Changing a minibinder against UPF0179 protein PF1381

The target was UPF0179 protein PF1381, with this sequence: MVITLVGEKLAKPGVEFIYYGPAEPCKSCRLARVCTGNLEPGRRYKIIKVRNMEYPCLLHEGKVRVVEVVEPAIDVIIEPRYAVAGSKITLKFVECDDPEKVDLVRPEGLFEGDVVKILEIIGDIECNGRKYKIAKVIRENTQK

The starting minibinder had this sequence: MSRRELYRRLVSIVRRFLRENSAASPVAKEQFERMLRSDQMEYLAKNVDKLSEKSLVRILLRRFRRLMEQFDIGTWEKFLEYLASQ

Structure prediction before any mutation:
Amino acid sequence: MVITLVGEKLAKPGVEFIYYGPAEPCKSCRLARVCTGNLEPGRRYKIIKVRNMEYPCLLHEGKVRVVEVVEPAIDVIIEPRYAVAGSKITLKFVECDDPEKVDLVRPEGLFEGDVVKILEIIGDIECNGRKYKIAKVIRENTQK
Amino acid sequence: MSRRELYRRLVSIVRRFLRENSAASPVAKEQFERMLRSDQMEYLAKNVDKLSEKSLVRILLRRFRRLMEQFDIGTWEKFLEYLASQ
Repeated sequence: MVITLVGEKLAKPGVEFIYYGPAEPCKSCRLARVCTGNLEPGRRYKIIKVRNMEYPCLLHEGKVRVVEVVEPAIDVIIEPRYAVAGSKITLKFVECDDPEKVDLVRPEGLFEGDVVKILEIIGDIECNGRKYKIAKVIRENTQK
Repeated sequence: MSRRELYRRLVSIVRRFLRENSAASPVAKEQFERMLRSDQMEYLAKNVDKLSEKSLVRILLRRFRRLMEQFDIGTWEKFLEYLASQ
């Protein structure tokens, strides 16, 4: 769980967003440590709690609100031999060249080399004549 | 129209919408450009020719809609009206 700032309209429990990195004007903002300092570019975050603290934002004519976020569970297709609920794997995207399946092959918020825990096997899918498993995974935080 | 031309046209329309829409902050415009350079979007851009027109439009517009919601850029209906006028 980390603390960040989001625009007030986005500040609702359950809302997910992708953090694409600090915007150029935000790099000089006095709230930058809280707003951008706890987040990794390219990661998906889910708001789990909205706090009662808000601040004016120089780049919005509105306010930003303090929220608690986590990296949520993400669905990804994996090789069947690795598809064991409760296990941890080093993520490698499967060889599926069907861009219709892009959200499962290369989901936003995960990268190759991530260590993920498999929470659940939720289904089967076929791509390029091969069978894969759809797994709900959570990225293991490697910060120490 | 080729899928690559359709992709470029859709991106151009979004850029114009963002430029012309007073609710679109400089942060929102920059974040759209960062989204286009993300790993998933670069993969889609390289592989647009493998998508149907419907799929290409659906995938691009879904991601732009998410960005509009994240940065409070007007309403989706207003964008769809803009898109239809193009």

All structures and outcomes described here were computed rather than measured, with each design judged at its predicted interface.

In the first step, R34W+L44T appeared neutral for predicted binding, so the starting design remained the baseline. In the binder's second helix, Trp34 kept the arginine's packing against target Tyr20 and its hydrogen bond to the backbone of target Pro22. It also added packing and removed a positive charge near target Lys27. In the third helix, however, the smaller Thr44 lost contact with target Val102, and the binder shifted, giving up salt bridges to target Asp97 and Arg106. The gains and losses may have cancelled.

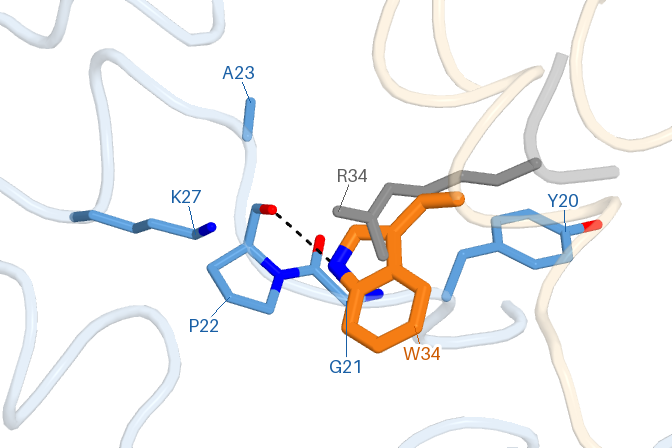
R34W near target Tyr20, Gly21, Pro22 and Lys27, with the old side chain in gray, the new one in orange and the target's residues in blue. Each close-up shows one of several predicted models, with close polar atoms joined by dashes; the text counts only contacts that most of the models share.

Given Q40E+L44Q, the binder was expected to hold the target no differently. Its Gln40, in the third helix, had made hydrogen bonds to target Asp103 and the backbone of target Arg106. A charged glutamate side chain cannot donate such bonds, and Glu40 lay against target Phe111 instead, while binder Gln44 only grazed target Arg106. The binder shifted, and a new hydrogen bond from its Tyr43 to target Glu112 perhaps compensated. The baseline was unchanged.

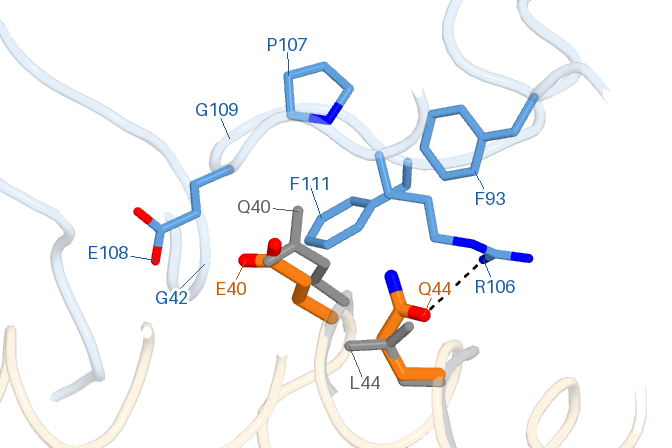
Q40E+L44Q near target Arg106, Glu108 and Phe111, with the old binder laid onto the new pose.

The L44M+R66Y variant was a worse predicted binder than the baseline and was set aside. Binder Leu44 had rested against target Val102, and Arg66, in the binder's fourth helix, had paired with target Glu108 while lying near the like-charged target Arg44. Neither replacement found a steady partner. The salt bridge between binder Arg58 and target Glu100 also disappeared, so the decline could have had several sources.

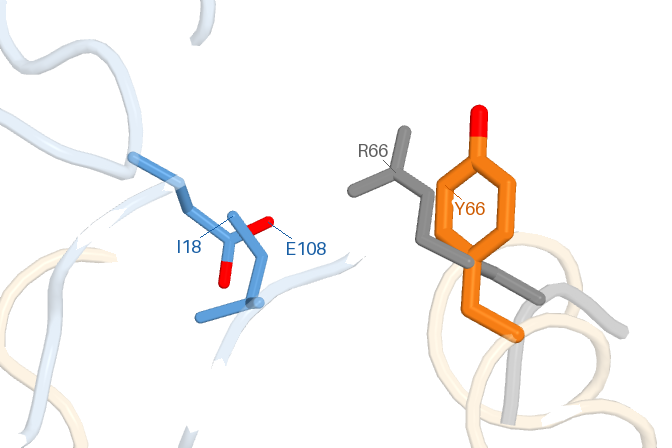
R66Y near target Ile18 and Glu108.

With E30T+R66A in place, predicted binding stayed level, and the baseline stood. Glu30, in the binder's second helix, had touched target Ala23 and bonded to the backbone of target Glu24, at the cost of bringing two acids together. Neither Thr30 nor Ala66 kept a steady contact, but each removed a possible repulsion, and binder Arg34 gained a hydrogen bond to the backbone of target Gly21. The salt bridge to target Glu108 from position 66 therefore seemed dispensable in this setting.

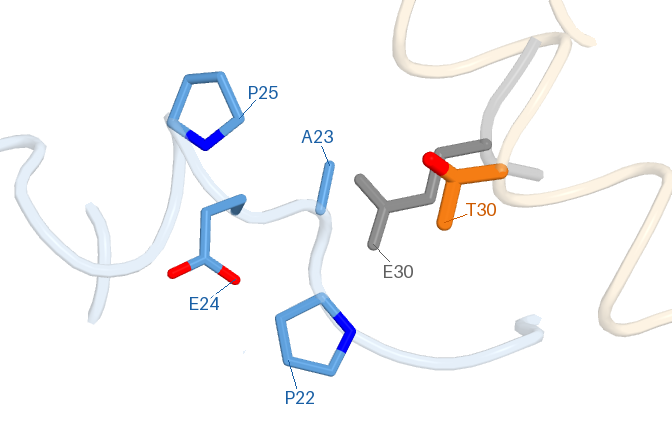
E30T near target Pro22, Ala23, Glu24 and Pro25.

In the model, Q31E+S52N appeared to compromise binding and was not kept. Gln31, in the binder's second helix, had bonded to the backbone of target Gly21, whereas Glu31 only brushed target Ala23 and Leu59. In a binder loop, Asn52 gained a hydrogen bond to the backbone of target Asp97, but neighbouring Leu51 came away from target Glu100. An acid poorly placed at position 31 was one plausible cause, and disturbance of the loop was another.

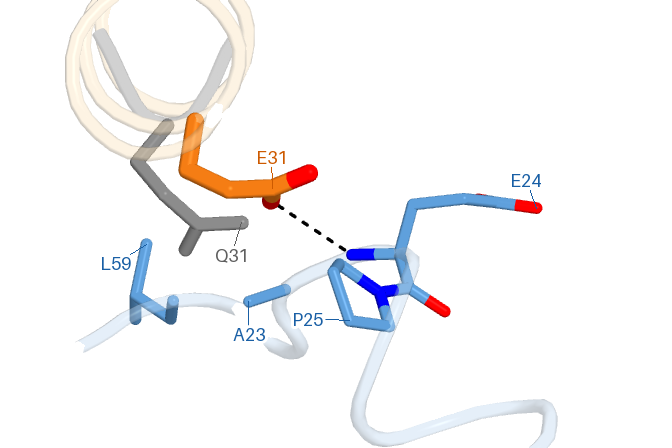
Q31E near target Ala23, Glu24 and Leu59, with the old binder laid onto the new pose.

Given Q40N+I73P, the binder was predicted to hold the target better, and this design became the baseline. Asn40 offered the same amide on a shorter side chain. It lost contact with target Val102 but preserved the hydrogen bonds to target Asp103 and the Arg106 backbone. In a binder loop, Pro73 settled against target Lys9, where isoleucine had made no steady contact, and may also have stiffened the loop. Elsewhere, binder Tyr43 gained a bond to the backbone of target Asp97, while binder Arg63 lost its pairing with target Glu108. Either change could have supplied the benefit.

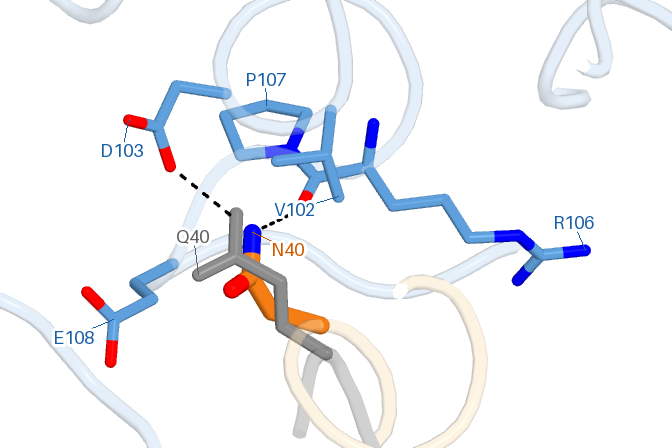
Q40N near target Val102, Asp103, Arg106 and Glu108.

The E30A+R58Y variant was computed to be a worse binder, leaving the baseline in place. Binder Ala30 retained only the contact with target Ala23. In the fourth helix, Tyr58 exchanged a salt bridge with target Glu100 for packing against target Pro99 and Val102. The binder shifted, and its Asn40 and Tyr43 lost hydrogen bonds. Because an earlier variant had tolerated losing Glu30, the aromatic ring at position 58 was the likelier cause, although it was not tested alone.

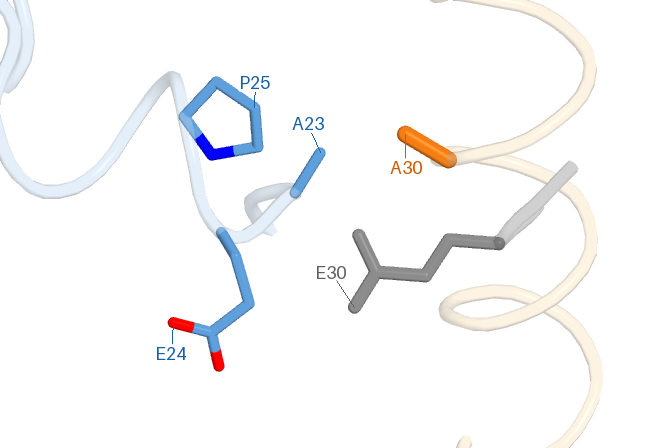
E30A near target Ala23, Glu24 and Pro25.

With Q31S+K50A in place, predicted binding held steady, and neither change was adopted. Binder Ser31 gave up the hydrogen bond to target Gly21 but touched target Tyr20. In the third helix, Ala50 still met target Pro99, though it could not reproduce the lysine's salt bridge to target Asp97. Neither polar contact seemed essential when these small residues took over.

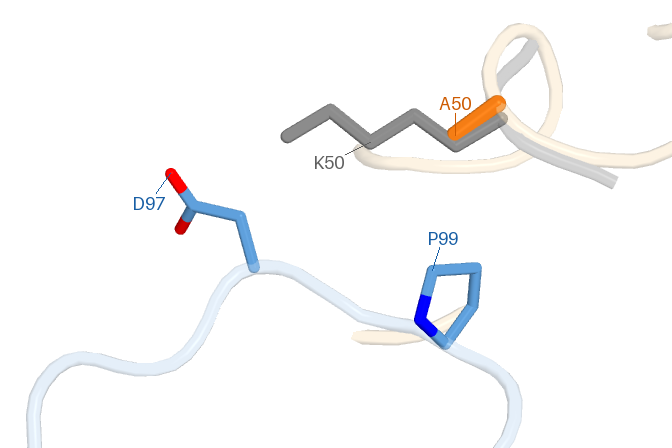
K50A near target Asp97 and Pro99.

By the calculation, I59L+D72W appeared to boost binding, and the pair was carried forward. Binder Asp72, in a loop, had formed a salt bridge with target Lys9 but also sat close to the acidic target Glu61. Trp72 gave up both the attraction and the repulsion and laid its broad, uncharged side chain against Glu61. In the fourth helix, Leu59 made lighter contact with target Glu100 than isoleucine had. The tryptophan was the more visible change, but the contacts did not establish it as the source of the gain.

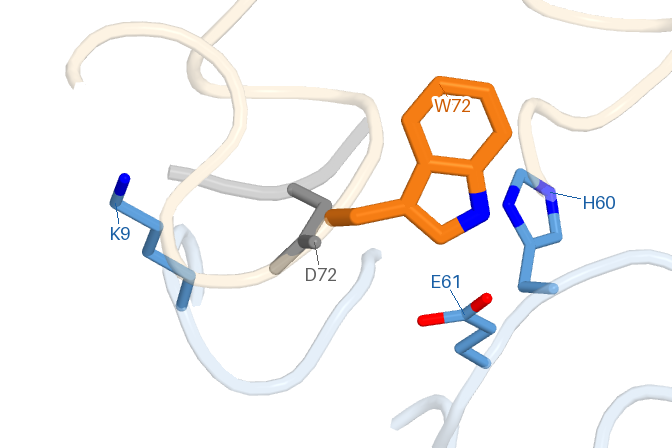
D72W near target Lys9, His60 and Glu61.

Given K50F+R66S, the binder was expected to hold the target far worse, and the pair was dropped. Binder Phe50 kept contact with target Pro99 but lost the salt bridge to target Asp97, while binder Ser66 lost the one to target Glu108. Alanine had been tolerated at each position in separate variants. Removing both positive charges from a binder facing such an acidic surface may have been too costly, or the bulky phenylalanine may have suited its site poorly.

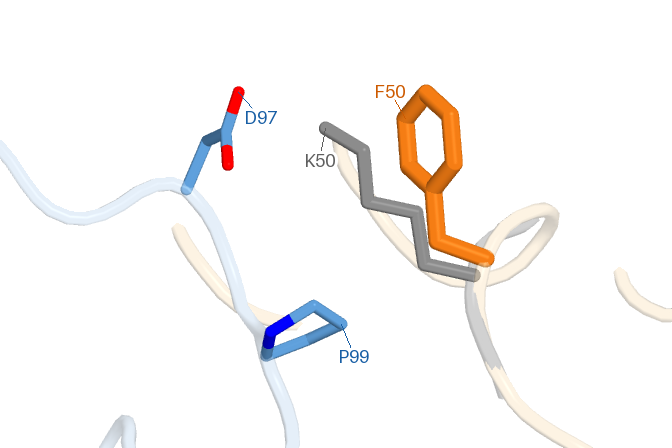
K50F near target Asp97 and Pro99.

The N47H+E69D variant was predicted to be about as good a binder as the baseline, which was retained. His47, in the binder's third helix, lay against target Asp97 and Pro99 just as asparagine had. In the fourth helix, Asp69 only skimmed target Leu10, like the glutamate before it. Both changes preserved polar character and existing contacts, which fitted the level result.

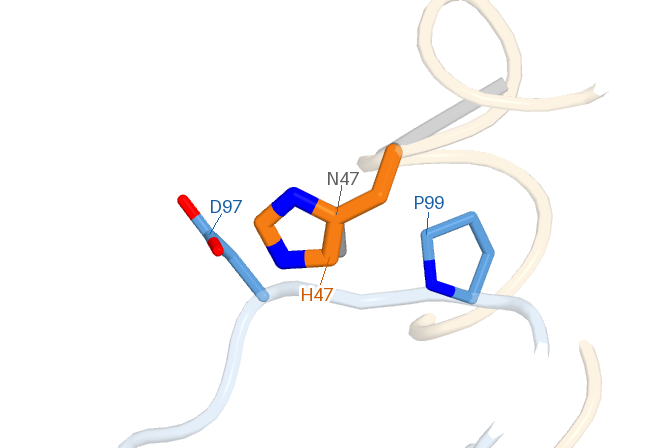
N47H near target Asp97 and Pro99.

With A23G+D39E in place, predicted binding fell, so the baseline stayed. Asp39, in the binder's third helix, had formed a salt bridge with target Arg106, but the longer Glu39 merely grazed target Phe111. Binder position 23, in a loop, remained in marginal contact with target Glu61, and binder Arg34 lost its bond to the backbone of target Gly21. The lost contacts or the added flexibility of glycine could have contributed.

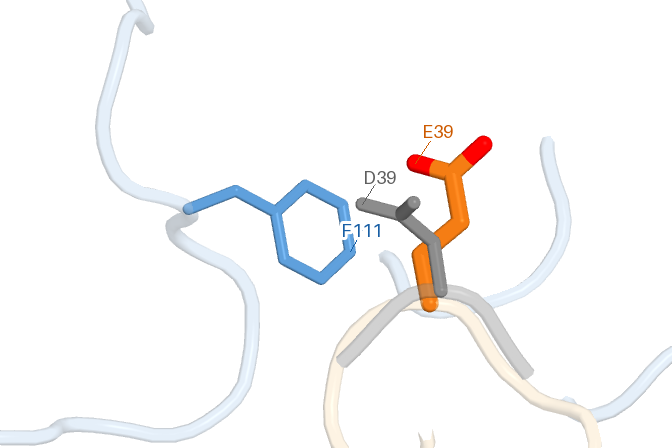
D39E near target Phe111, with the old binder laid onto the new pose.

In the model, V27I+W72D appeared to be neutral and was not adopted. Ile27, in the binder's second helix, kept the valine's nonpolar contacts with target Ala23 and Leu59 and also reached target Cys26. Returning aspartate to binder position 72 restored the salt bridge to target Lys9 in place of packing on target Glu61. Either the isoleucine offset a loss, or tryptophan had mattered less than its contacts suggested.

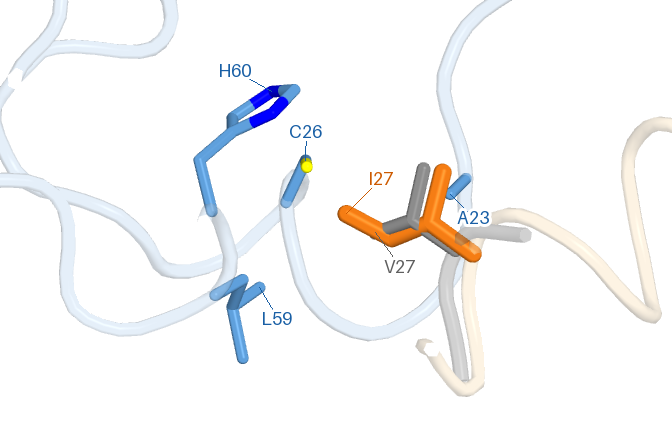
V27I near target Ala23, Cys26, Leu59 and His60.

Given A23K+E77R, the binder was predicted to bind much as before, and the baseline stood. Neither Lys23 in the loop nor Arg77 in the binder's fifth helix made steady contact with the target, and binder Trp72 came away from target Glu61. Extra positive charge seemed to offer little when it had no acidic partner.

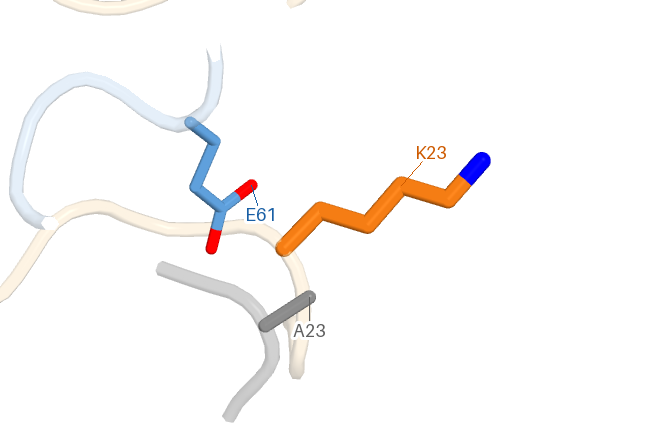
A23K near target Glu61.

The R34G+D39Q variant was a worse binder by prediction and was discarded. Binder Arg34 had packed against target Tyr20 and bonded to the backbone of target Tyr20, Gly21 and Pro22. Glycine left only a faint contact with Tyr20 and also tends to destabilize helices. Binder Gln39 traded the salt bridge with target Arg106 for packing on target Phe111. Since a variant with Trp34 had held level despite losing that same bridge, the missing bulk at position 34 was a plausible cause.

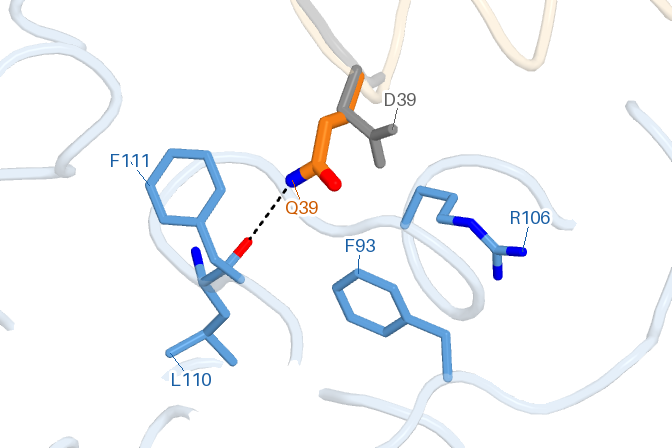
D39Q near target Phe93, Arg106, Leu110 and Phe111.

With D39E+Y43F in place, predicted binding rose, and this became the baseline. Tyr43, in the binder's third helix, had bonded to the backbone of target Cys96 and Asp98. Phe43 lost those bonds but kept the ring's packing against target Cys96, Asp97, Val102, Val105 and Arg106, and now lay against Asp98 too. This partly nonpolar site may have preferred a ring with no hydroxyl to bury. Binder Glu39 again lost the salt bridge to target Arg106. Its earlier appearance in a weaker variant pointed toward Phe43 as the helpful change, without proving it.

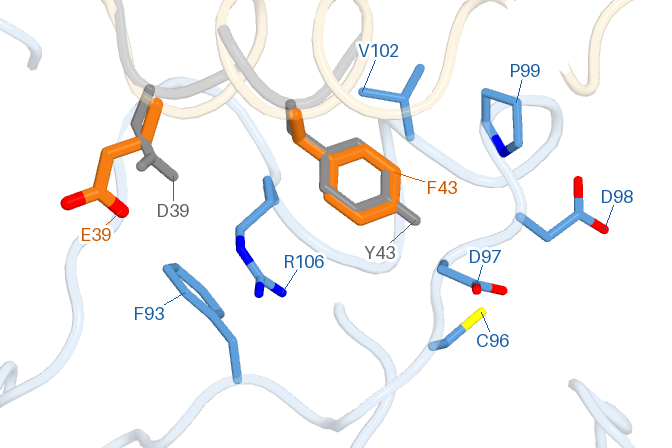
D39E+Y43F near target Phe93, Cys96, Asp97, Asp98, Val102 and Arg106.

By the calculation, E39N+R63K appeared to strengthen binding, and both changes entered the baseline. Binder Asn39 made the same light contacts with target Phe93, Arg106 and Phe111 as glutamate had. In the fourth helix, Lys63 maintained the arginine's salt bridge with target Asp103. Removing an unpaired acid may have helped, but the contacts themselves did not explain the gain.

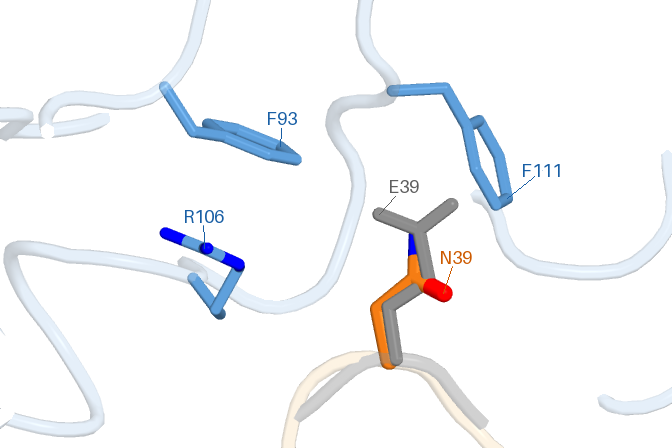
E39N near target Phe93, Arg106 and Phe111.

Given E30R+G74D, the binder was expected to hold the target about equally well, so the pair was not kept. Binder Arg30 formed a salt bridge with target Glu24, replacing a backbone hydrogen bond and the packing on target Ala23. In a binder loop, Asp74 paired with target Lys9, which glycine had scarcely reached. The new charge pairs brought no clear advantage, perhaps because water competed for them.

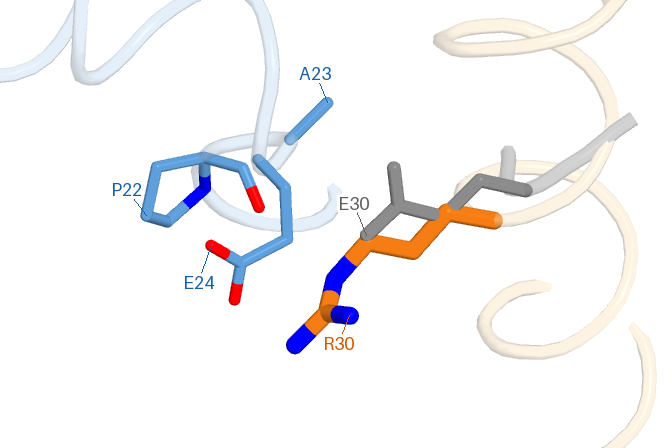
E30R near target Pro22, Ala23 and Glu24.

The best design overall carried D39N+Q40N+Y43F+I59L+R63K+D72W+I73P. It was predicted to bind far better than the starting design, with a confidently modelled interface, and had this sequence: MSRRELYRRLVSIVRRFLRENSAASPVAKEQFERMLRSNNMEFLAKNVDKLSEKSLVRLLLRKFRRLMEQFWPGTWEKFLEYLASQ

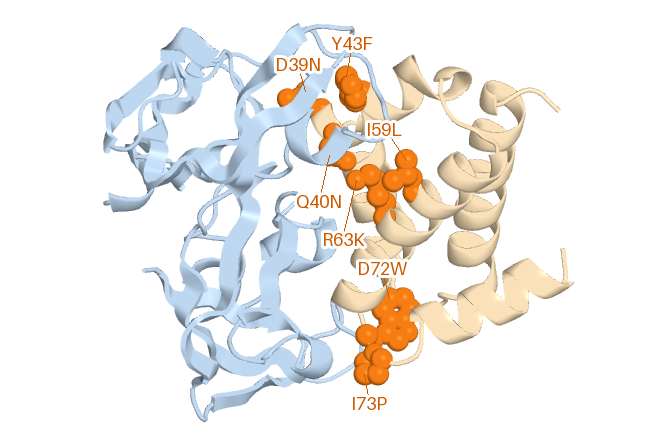
The whole final complex, with the target in pale blue, the binder in pale orange and the side chains that differ from the start as orange spheres.

Because changes came in pairs, the preferences at single positions remained inferences. The predictions favored an aromatic ring at binder position 43, phenylalanine in the best design, against target Val102, Val105 and their neighbours. Beside it they favored a short amide at position 40, bonded to target Asp103 and the Arg106 backbone, while position 39 needed no salt bridge. Basic side chains at binder positions 50, 58, 62, 63 and 66 matched the acidic surface formed by target Asp97, Glu100, Asp103 and Glu108.

Around target Tyr20, the predictions favored a large side chain at binder position 34 that could both pack and bond to the backbone, with an uncharged polar residue at 31. A branched nonpolar residue at binder position 27 suited target Ala23 and Leu59. In the binder's loop, Pro73 met target Lys9, and position 72 accepted tryptophan or, alongside Ile27, aspartate. Weaker predictions accompanied glycine at binder positions 23 or 34, glutamate at 31, and aromatic rings replacing the basic residues at 50, 58 or 66. These were the changes to avoid, above all phenylalanine at 50 combined with serine at 66.